The target was a DUF177 domain-containing protein from Campylobacterales, possibly a single domain of it. Its binding site lay along a helix, flanked by a cysteine-bearing loop and an exposed strand.

Target sequence: MKIEFRKLPTVKKDFSTSLLSVKFEGTFCKISSTLAKFETTLRGTIECACCRCSETDTLDLDETFDFLVSDRVHKNEESEDLIIELNNDIIDFDEIIQSEVASFQSEYYLCDTCKENNEDFEKEF

The starting design, a helical minibinder of 90 residues: SKKERRRELFKEAEELFEEAKKGPVTKEDIDELIDIIKKFQENFPDFRKKLELEEKLFEKIKNKPPYNQSLARRYIKRFKKFLLKIEENQ

Predicted complex (target, then binder):
Amino acid sequence: MKIEFRKLPTVKKDFSTSLLSVKFEGTFCKISSTLAKFETTLRGTIECACCRCSETDTLDLDETFDFLVSDRVHKNEESEDLIIELNNDIIDFDEIIQSEVASFQSEYYLCDTCKENNEDFEKEF
Amino acid sequence: SKKERRRELFKEAEELFEEAKKGPVTKEDIDELIDIIKKFQENFPDFRKKLELEEKLFEKIKNKPPYNQSLARRYIKRFKKFLLKIEENQ
């Protein structure tokens, strides 16, 4: 799903799209001539690898994902808000889903087995 | 020693994080981040799969100039948090 930034409404509009096993839904609207606000959720399942044993687990994803989109390059930003800067006036929802899912998949994670064995492993050293 | 080399990598990463914080994230900053991620892959093979995901995130930013500053700083902050977790579990 793709939307042109200049066609975004100033009144909140609902959206719902999905990629693979993840549903990306919420609202968007322009808040200025150069900024739009997205208030969203990411829900579904993702595959995550355990940091210790590398076995892949399927984990539930249910996260609030609020961010801004801009058609301009923002300079030195101290805000904690995520601003996605557009190159060509196009908002690509699939790319946003993929980027955010990859970010969750890269987090530190231990499966239940490795958590329990962690104490036994340390005693051997 | 292996333990000393790992300590040197964490120190190298911290110096890079501090340098990248001084101004806009540059191409050189992203290149150095990718290089140090590769060094971590070699020295922490148990975390290779996760570190490859980190590498891919920075490669996406590198391939889309001008570099999105907010996204780059978010990924740097998250990578720093991941490295702190690795260090705590040594």

The effects described here are predictions from a structural model, with structures and outcomes alike plausible but untested by experiment.

At the start, the binder's third helix met the target around Ala49, Cys51, Gln105 and Ser106. Its fourth helix ran from target Leu82 and Ile83, past Glu100 and Ser103, to Tyr108. Each new design was made from the best design so far, and only edits from an improved design were carried forward.

## Design 1: position 78

Serine in place of binder Arg78 counted as a loss for predicted binding. The arginine had reached from the fourth helix to rest against target Ser103, whereas the variant could not be placed on the target with confidence. Serine was perhaps too short to fill the same space.

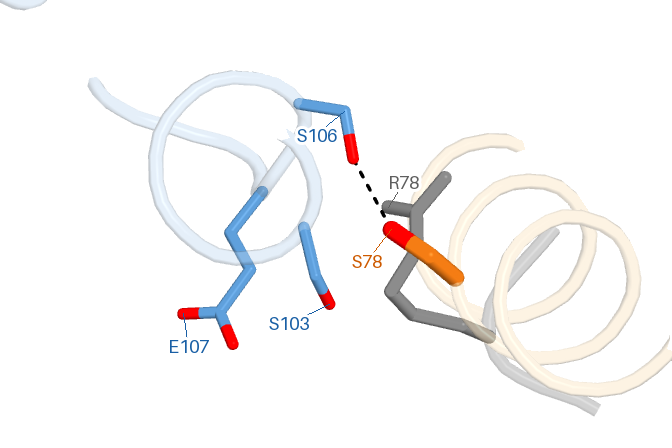
Serine in place of binder Arg78, with the old side chain gray, the new one orange, and target Ser103, Ser106 and Glu107 blue. Only one of the repeated predictions is pictured each time, with dashes for its possible hydrogen bonds; the text goes by what most predictions agree on, which may be fewer bonds.

## Design 2: position 57

With histidine in place of Leu57, the binder was predicted to bind less well. This third-helix leucine had only grazed target Ser99, Ala102, Ser103 and Ser106. No dependable arrangement emerged for the variant, so a poor fit between the polar ring and the surface around Ala102 remained a conjecture.

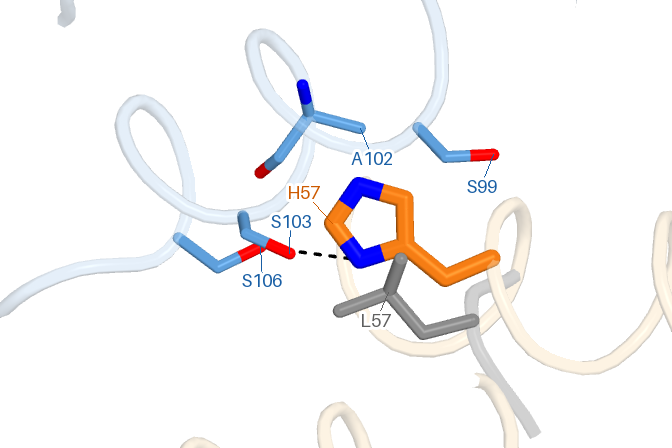
Histidine in place of binder Leu57, with target Ser99, Ala102, Ser103 and Ser106.

## Design 3: position 82

Tryptophan in place of binder Phe82 amounted to a downgrade in modelled binding. The phenyl ring, on the fourth helix, had lain against target Glu107 and Tyr108. The larger indole may have been hard to accommodate there, although the variant's position was too uncertain to show a clash.

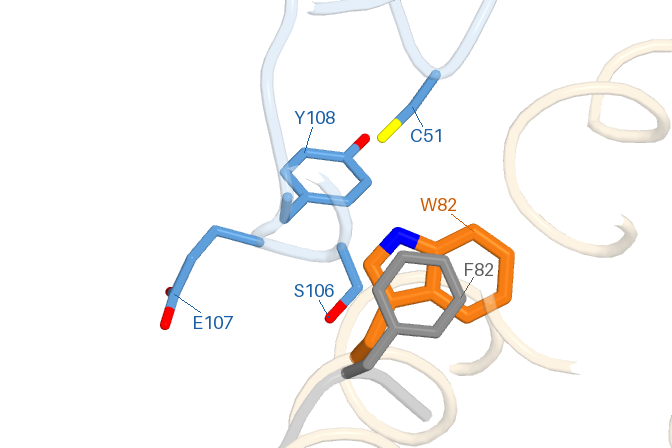
Tryptophan in place of binder Phe82, with target Cys51, Ser106, Glu107 and Tyr108.

## Design 4: position 74

For alanine in place of binder Arg74, the computed verdict was detrimental. From the fourth helix, arginine had leaned on target Leu82 and formed a salt bridge with Glu100. A methyl group offers neither that reach nor that charge, which plausibly explained why the variant found no clear placement.

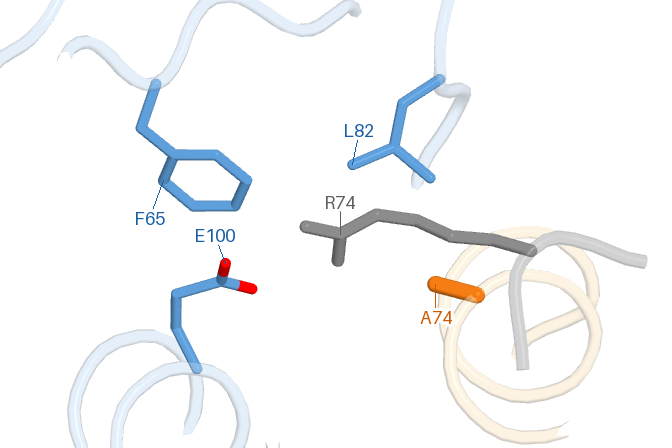
Alanine in place of binder Arg74, with target Phe65, Leu82 and Glu100.

## Design 5: position 82

Methionine in place of binder Phe82 gave a worse predicted binder than the best design so far. Methionine is hydrophobic, but it is flexible and lacks the flat ring that had met target Glu107 and Tyr108. The complex became ill defined, suggesting that hydrophobicity alone was not enough.

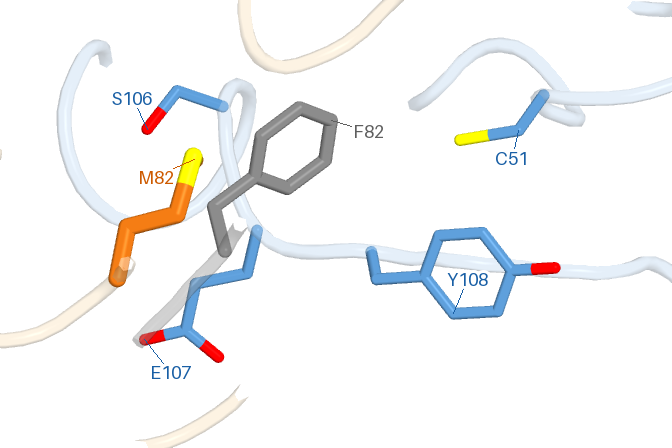
Methionine in place of binder Phe82, with target Cys51, Ser106, Glu107 and Tyr108.

## Design 6: position 71

With alanine in place of binder Leu71, predicted binding went down. The leucine, early in the fourth helix, had merely brushed target Leu82, and the variant yielded no trustworthy complex. So faint a contact did not explain the loss.

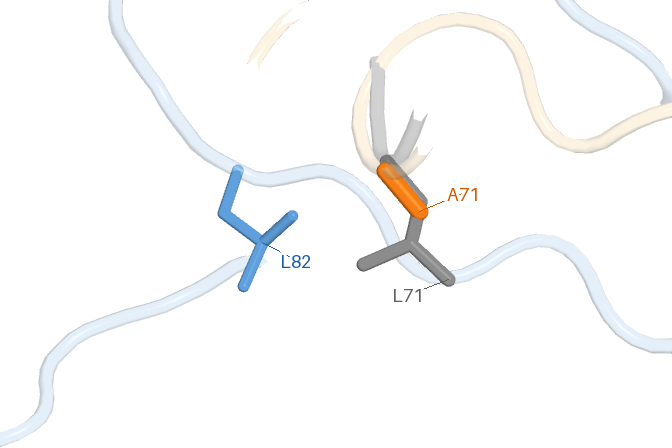
Alanine in place of binder Leu71, with target Leu82, the variant overlaid on the earlier design's pose.

## Design 7: position 75

Serine in place of binder Tyr75 was a losing edit for predicted binding. The tyrosine, on the fourth helix, had made a hydrogen bond to target Ser99. Serine kept a hydroxyl but probably held it too near the backbone to reach; the variant's own contacts could not be established.

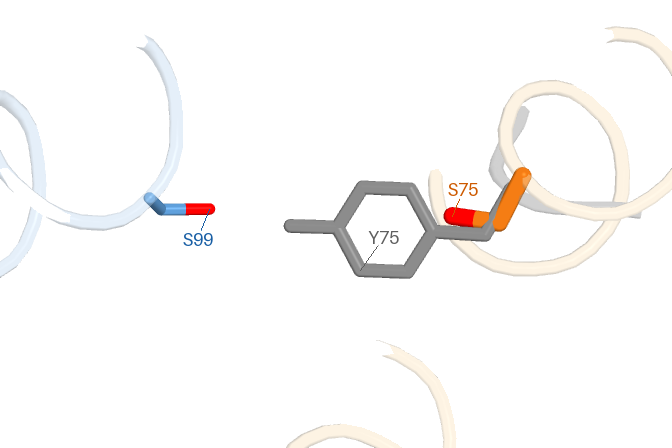
Serine in place of binder Tyr75, with target Ser99.

## Design 8: position 82

The variant with glutamate in place of binder Phe82 was expected to bind more weakly. It traded the ring that had rested on target Glu107 and Tyr108 for a carboxylate, and it had no settled orientation. Lost aromatic packing was a likely cause, possibly compounded by repulsion from Glu107.

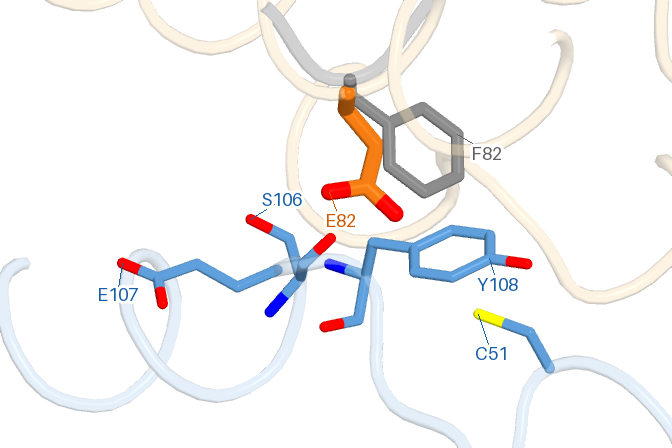
Glutamate in place of binder Phe82, overlaid on the earlier design's pose, with target Glu107 and Tyr108.

## Design 9: positions 57 and 70

Phenylalanine in place of binder Leu57, together with tyrosine in place of Ser70, was a predicted downgrade. The leucine had skimmed the target helix around Ala102, and the serine, on the fourth helix, had sat against target Ile83. Either ring might have crowded the interface, but the variant could not be reliably positioned, and neither edit was tested alone.

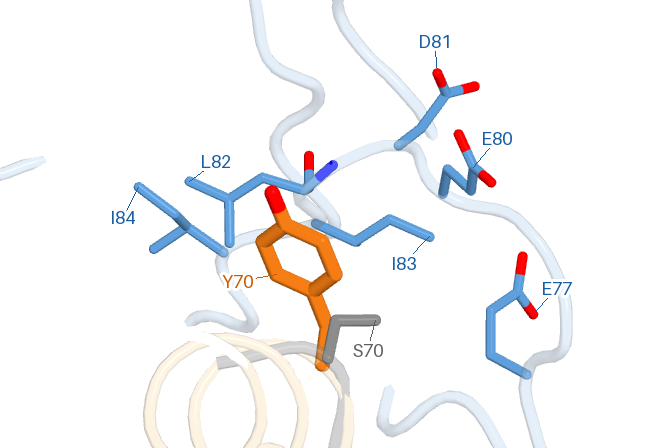
Tyrosine in place of binder Ser70, overlaid on the earlier design's pose, with target Asp81, Leu82, Ile83 and Ile84.

## Design 10: position 54

For histidine in place of binder Glu54, the computed verdict was strongly beneficial. The glutamate, on the third helix, had rested against target Ser106; histidine kept that contact and added a hydrogen bond to the serine's backbone. Elsewhere, binder Lys49 gained packing and a backbone hydrogen bond at target Ser54, and binder Ser70 bonded to the backbone of target Asp81.

Unlike a carboxylate, an imidazole can donate a hydrogen bond, and removing a negative charge near an acidic target helix may also have helped. This became the best design so far, and His54 was carried forward.

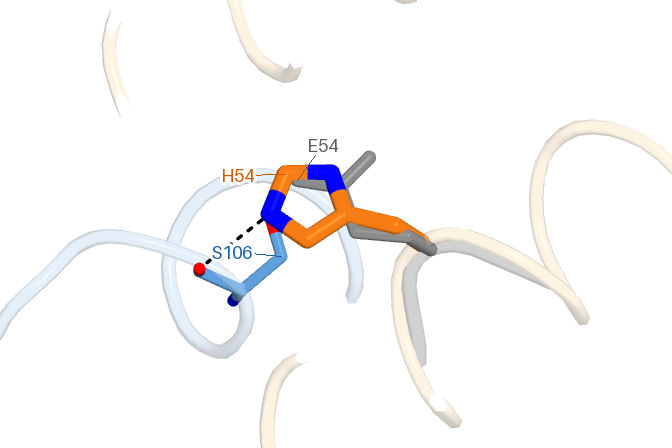
Histidine in place of binder Glu54, with target Ser106.

## Design 11: position 49

Glutamine in place of binder Lys49 gave about as good a predicted binder as the best design so far. The third-helix lysine had touched target Ser54 and bonded to its backbone, while glutamine only grazed Ala49 and Ser54. Binder Leu57 also lost its packing against target Ala102. These contacts seemed dispensable, but without a gain the edit was set aside.

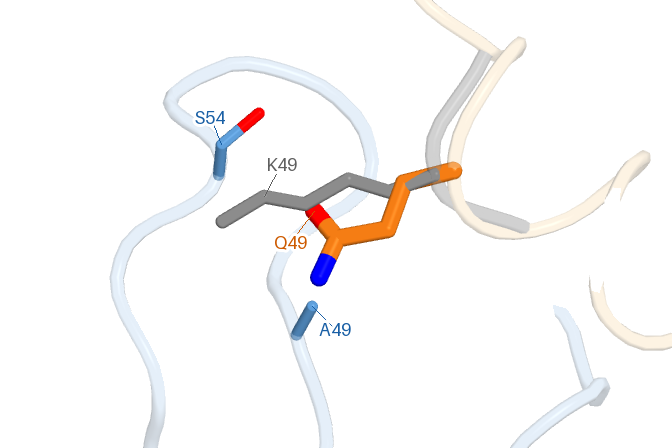
Glutamine in place of binder Lys49, with target Ala49 and Ser54.

## Design 12: positions 70 and 78

With isoleucine in place of binder Ser70 and serine in place of Arg78, predicted binding fell sharply. Ser70 had nestled against target Leu82 and Ile83 and bonded to the backbone of Asp81 and Ile83; isoleucine, which has no hydroxyl, lay against Ile84 instead. Arg78 had by now formed salt bridges with target Glu100 and Glu107, besides touching and bonding to Ser103. Its replacement made hydrogen bonds to Ser103 and Ser106 but could not pair with the charges.

Binder Pro66 also parted from target Val73. Lost polar interactions at either edited position could have contributed, and both edits were dropped.

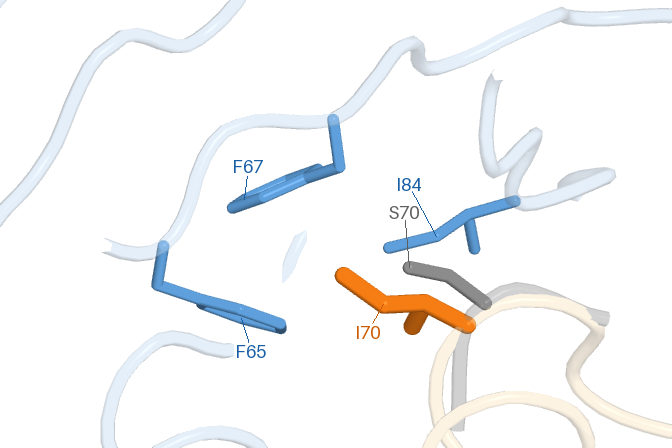
Isoleucine in place of binder Ser70, the old binder overlaid on the new pose, with target Phe65, Phe67 and Ile84.

## Design 13: position 89

Histidine in place of binder Asn89 counted as neutral for predicted binding. At the end of the fourth helix, asparagine had made only glancing contact with target Tyr108 and Asn118. Histidine settled against Tyr108, but this peripheral contact apparently added little, and the edit was not kept.

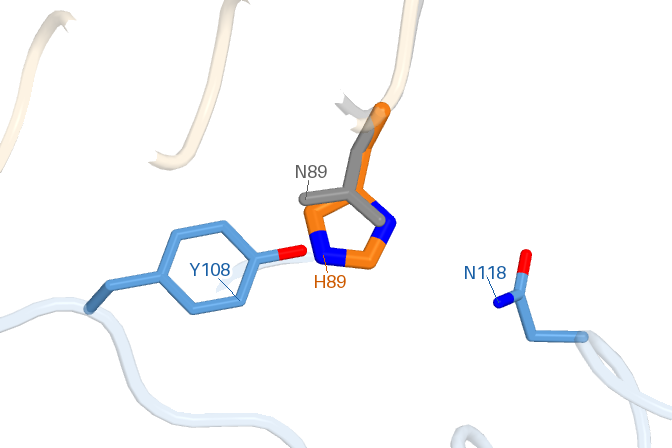
Histidine in place of binder Asn89, with target Tyr108 and Asn118.

## Design 14: position 78

With lysine in place of Arg78, the binder was predicted to bind better. Lysine preserved the packing and hydrogen bond at target Ser103 and the salt bridge with Glu107, but gave up the bridge to Glu100. Binder Lys50 meanwhile gained packing against target Ala49.

Set beside the serine variants, this suggested that a long cationic side chain suited the position, although the contacts did not clearly explain lysine's advantage over arginine. Lys78 joined His54 in the best design so far.

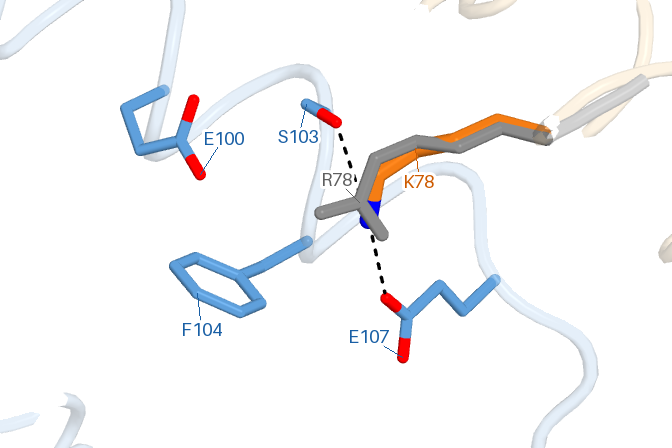
Lysine in place of binder Arg78, with target Glu100, Ser103, Phe104 and Glu107.

## Design 15: position 74

Tyrosine in place of binder Arg74 amounted to a neutral edit for modelled binding. The ring kept contact with target Leu82 and replaced the salt bridge to Glu100 with packing and a hydrogen bond, while binder Asn89 lost a hydrogen bond to target Tyr108. Given the earlier loss with alanine, reach and a polar tip seemed to matter more than charge itself. Arg74 stayed.

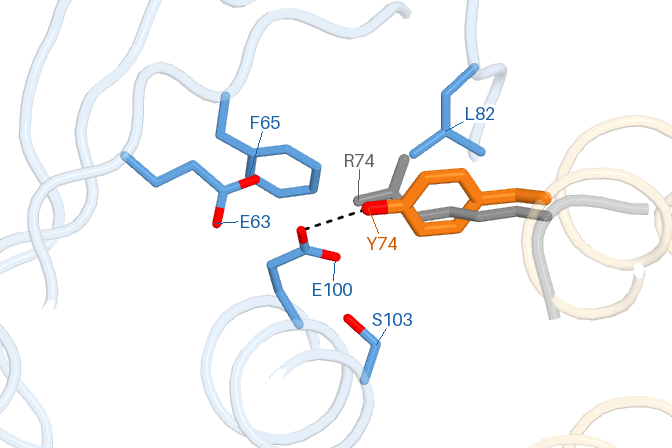
Tyrosine in place of binder Arg74, with target Phe65, Leu82, Glu100 and Ser103.

## Design 16: positions 82 and 88

For leucine in place of binder Phe82 and glutamine in place of Glu88, the computed verdict was detrimental. Leucine still met target Tyr108 but no longer Glu107, and position 88, also on the fourth helix, had no lasting target contact in either form. Binder Ile86 lost its packing with target Tyr108, as did binder Lys50 with target Ala49, though His54 gained a hydrogen bond to target Ser106.

The result fitted a preference for phenylalanine at position 82, but the edits were not separated. Neither was kept.

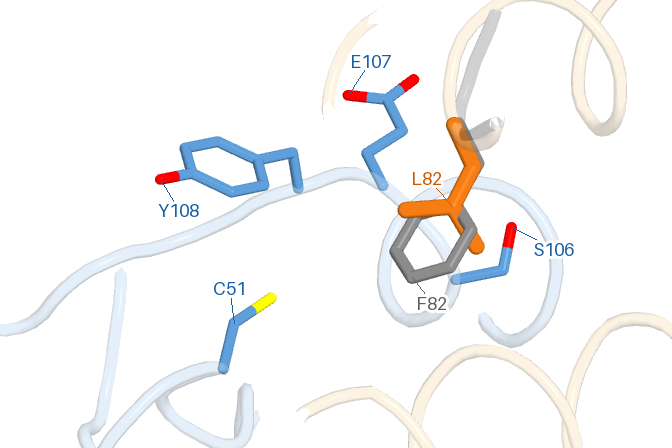
Leucine in place of binder Phe82, with target Cys51, Ser106, Glu107 and Tyr108.

## Design 17: position 46

Isoleucine in place of binder Asp46 gave a better predicted binder than the best design so far. In the loop before the third helix, aspartate had scarcely reached target Cys51 and Ser54. Isoleucine lay against target Arg52, and binder Lys60 gained a hydrogen bond to target Ser99.

An acid might seem the natural partner for arginine, but the aspartate had formed no salt bridge with it. Arginine also offers a hydrocarbon stem, which may have suited the nonpolar side chain. Ile46 was carried forward.

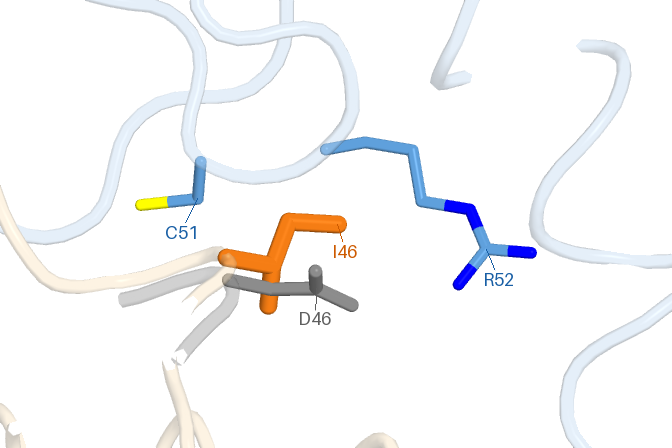
Isoleucine in place of binder Asp46, with target Cys51 and Arg52.

## Design 18: position 47

With tyrosine in place of binder Phe47, predicted binding stayed about level. In the best design so far, this loop phenylalanine rested on target Cys51; tyrosine did likewise and also reached Tyr108. The hydroxyl appeared to be tolerated without benefit, and Phe47 remained.

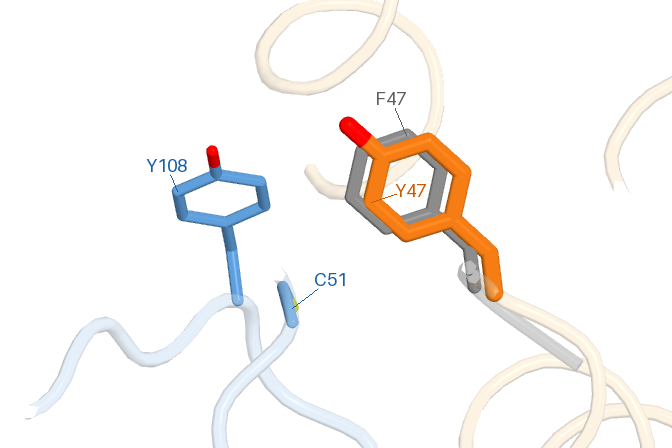
Tyrosine in place of binder Phe47, with target Cys51 and Tyr108.

## Design 19: positions 49 and 86

Glutamine in place of binder Lys49, with valine in place of Ile86, was a winning pair for predicted binding. Lysine had leaned on target Ala49 and bonded to the backbone of Ser54, while glutamine only brushed them. On the fourth helix, valine kept isoleucine's contact with target Tyr108, and binder Asn89 now packed against that residue too.

Since glutamine alone had been neutral, the smaller valine may have allowed a closer fit around Tyr108. That test had used an earlier design, however, so the credit remained with the pair. Both edits were kept.

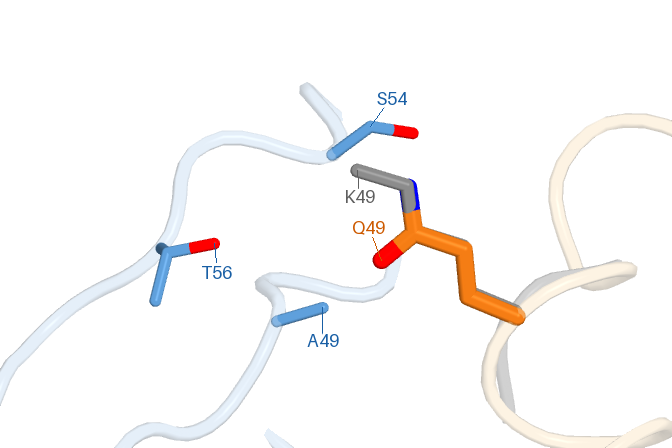
Glutamine in place of binder Lys49, with target Ala49, Ser54 and Thr56.

## The resulting binder

Design 19 was the best overall, carrying Ile46, Gln49, His54, Lys78 and Val86. It was predicted to bind far better than the starting design, and its interface was modelled with confidence.

Final sequence: SKKERRRELFKEAEELFEEAKKGPVTKEDIDELIDIIKKFQENFPIFRQKLELHEKLFEKIKNKPPYNQSLARRYIKKFKKFLLKVEENQ

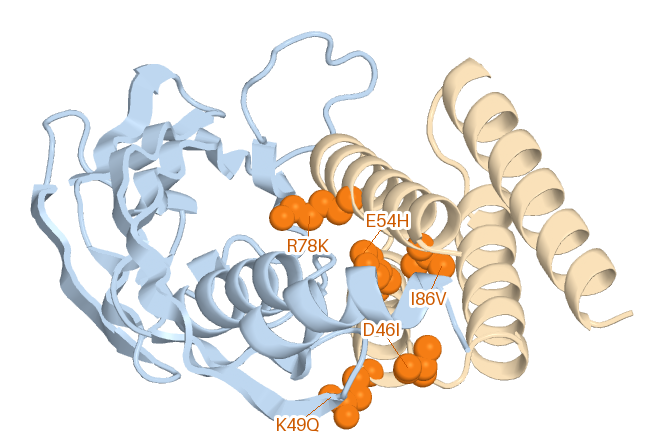
The whole final complex, with the target pale blue, the binder pale orange, and side chains that differ from the start as orange spheres.

## What the predictions favored

Along the target helix, the predictions favored histidine at binder position 54, bonded to the backbone of target Ser106; this edit gave the largest gain. They favored a long cation at 78, lysine over arginine, against target Ser103 and Glu107, and a long side chain with a polar tip at 74, arginine or tyrosine, spanning target Leu82 and Glu100.

Around target Tyr108, they favored phenylalanine at binder position 82, supported by valine at 86, which came together with glutamine at 49. At the target's Cys51 and Arg52, they favored a nonpolar isoleucine at 46 and accepted phenylalanine or tyrosine at 47. The best design also retained leucines at 57 and 71 and a small, hydrogen-bonding serine at 70. Binder Lys50 and Asn68 bonded to the target's backbone, and Lys60 and Lys64 paired with target Glu95, although no edit tested these residues.

The predictions disfavored shortening binder positions 71, 74, 75 or 78 to alanine or serine, placing histidine at 57, and every replacement tried for Phe82. Bulky residues at 70 also appeared best avoided, though they were only tried alongside other edits.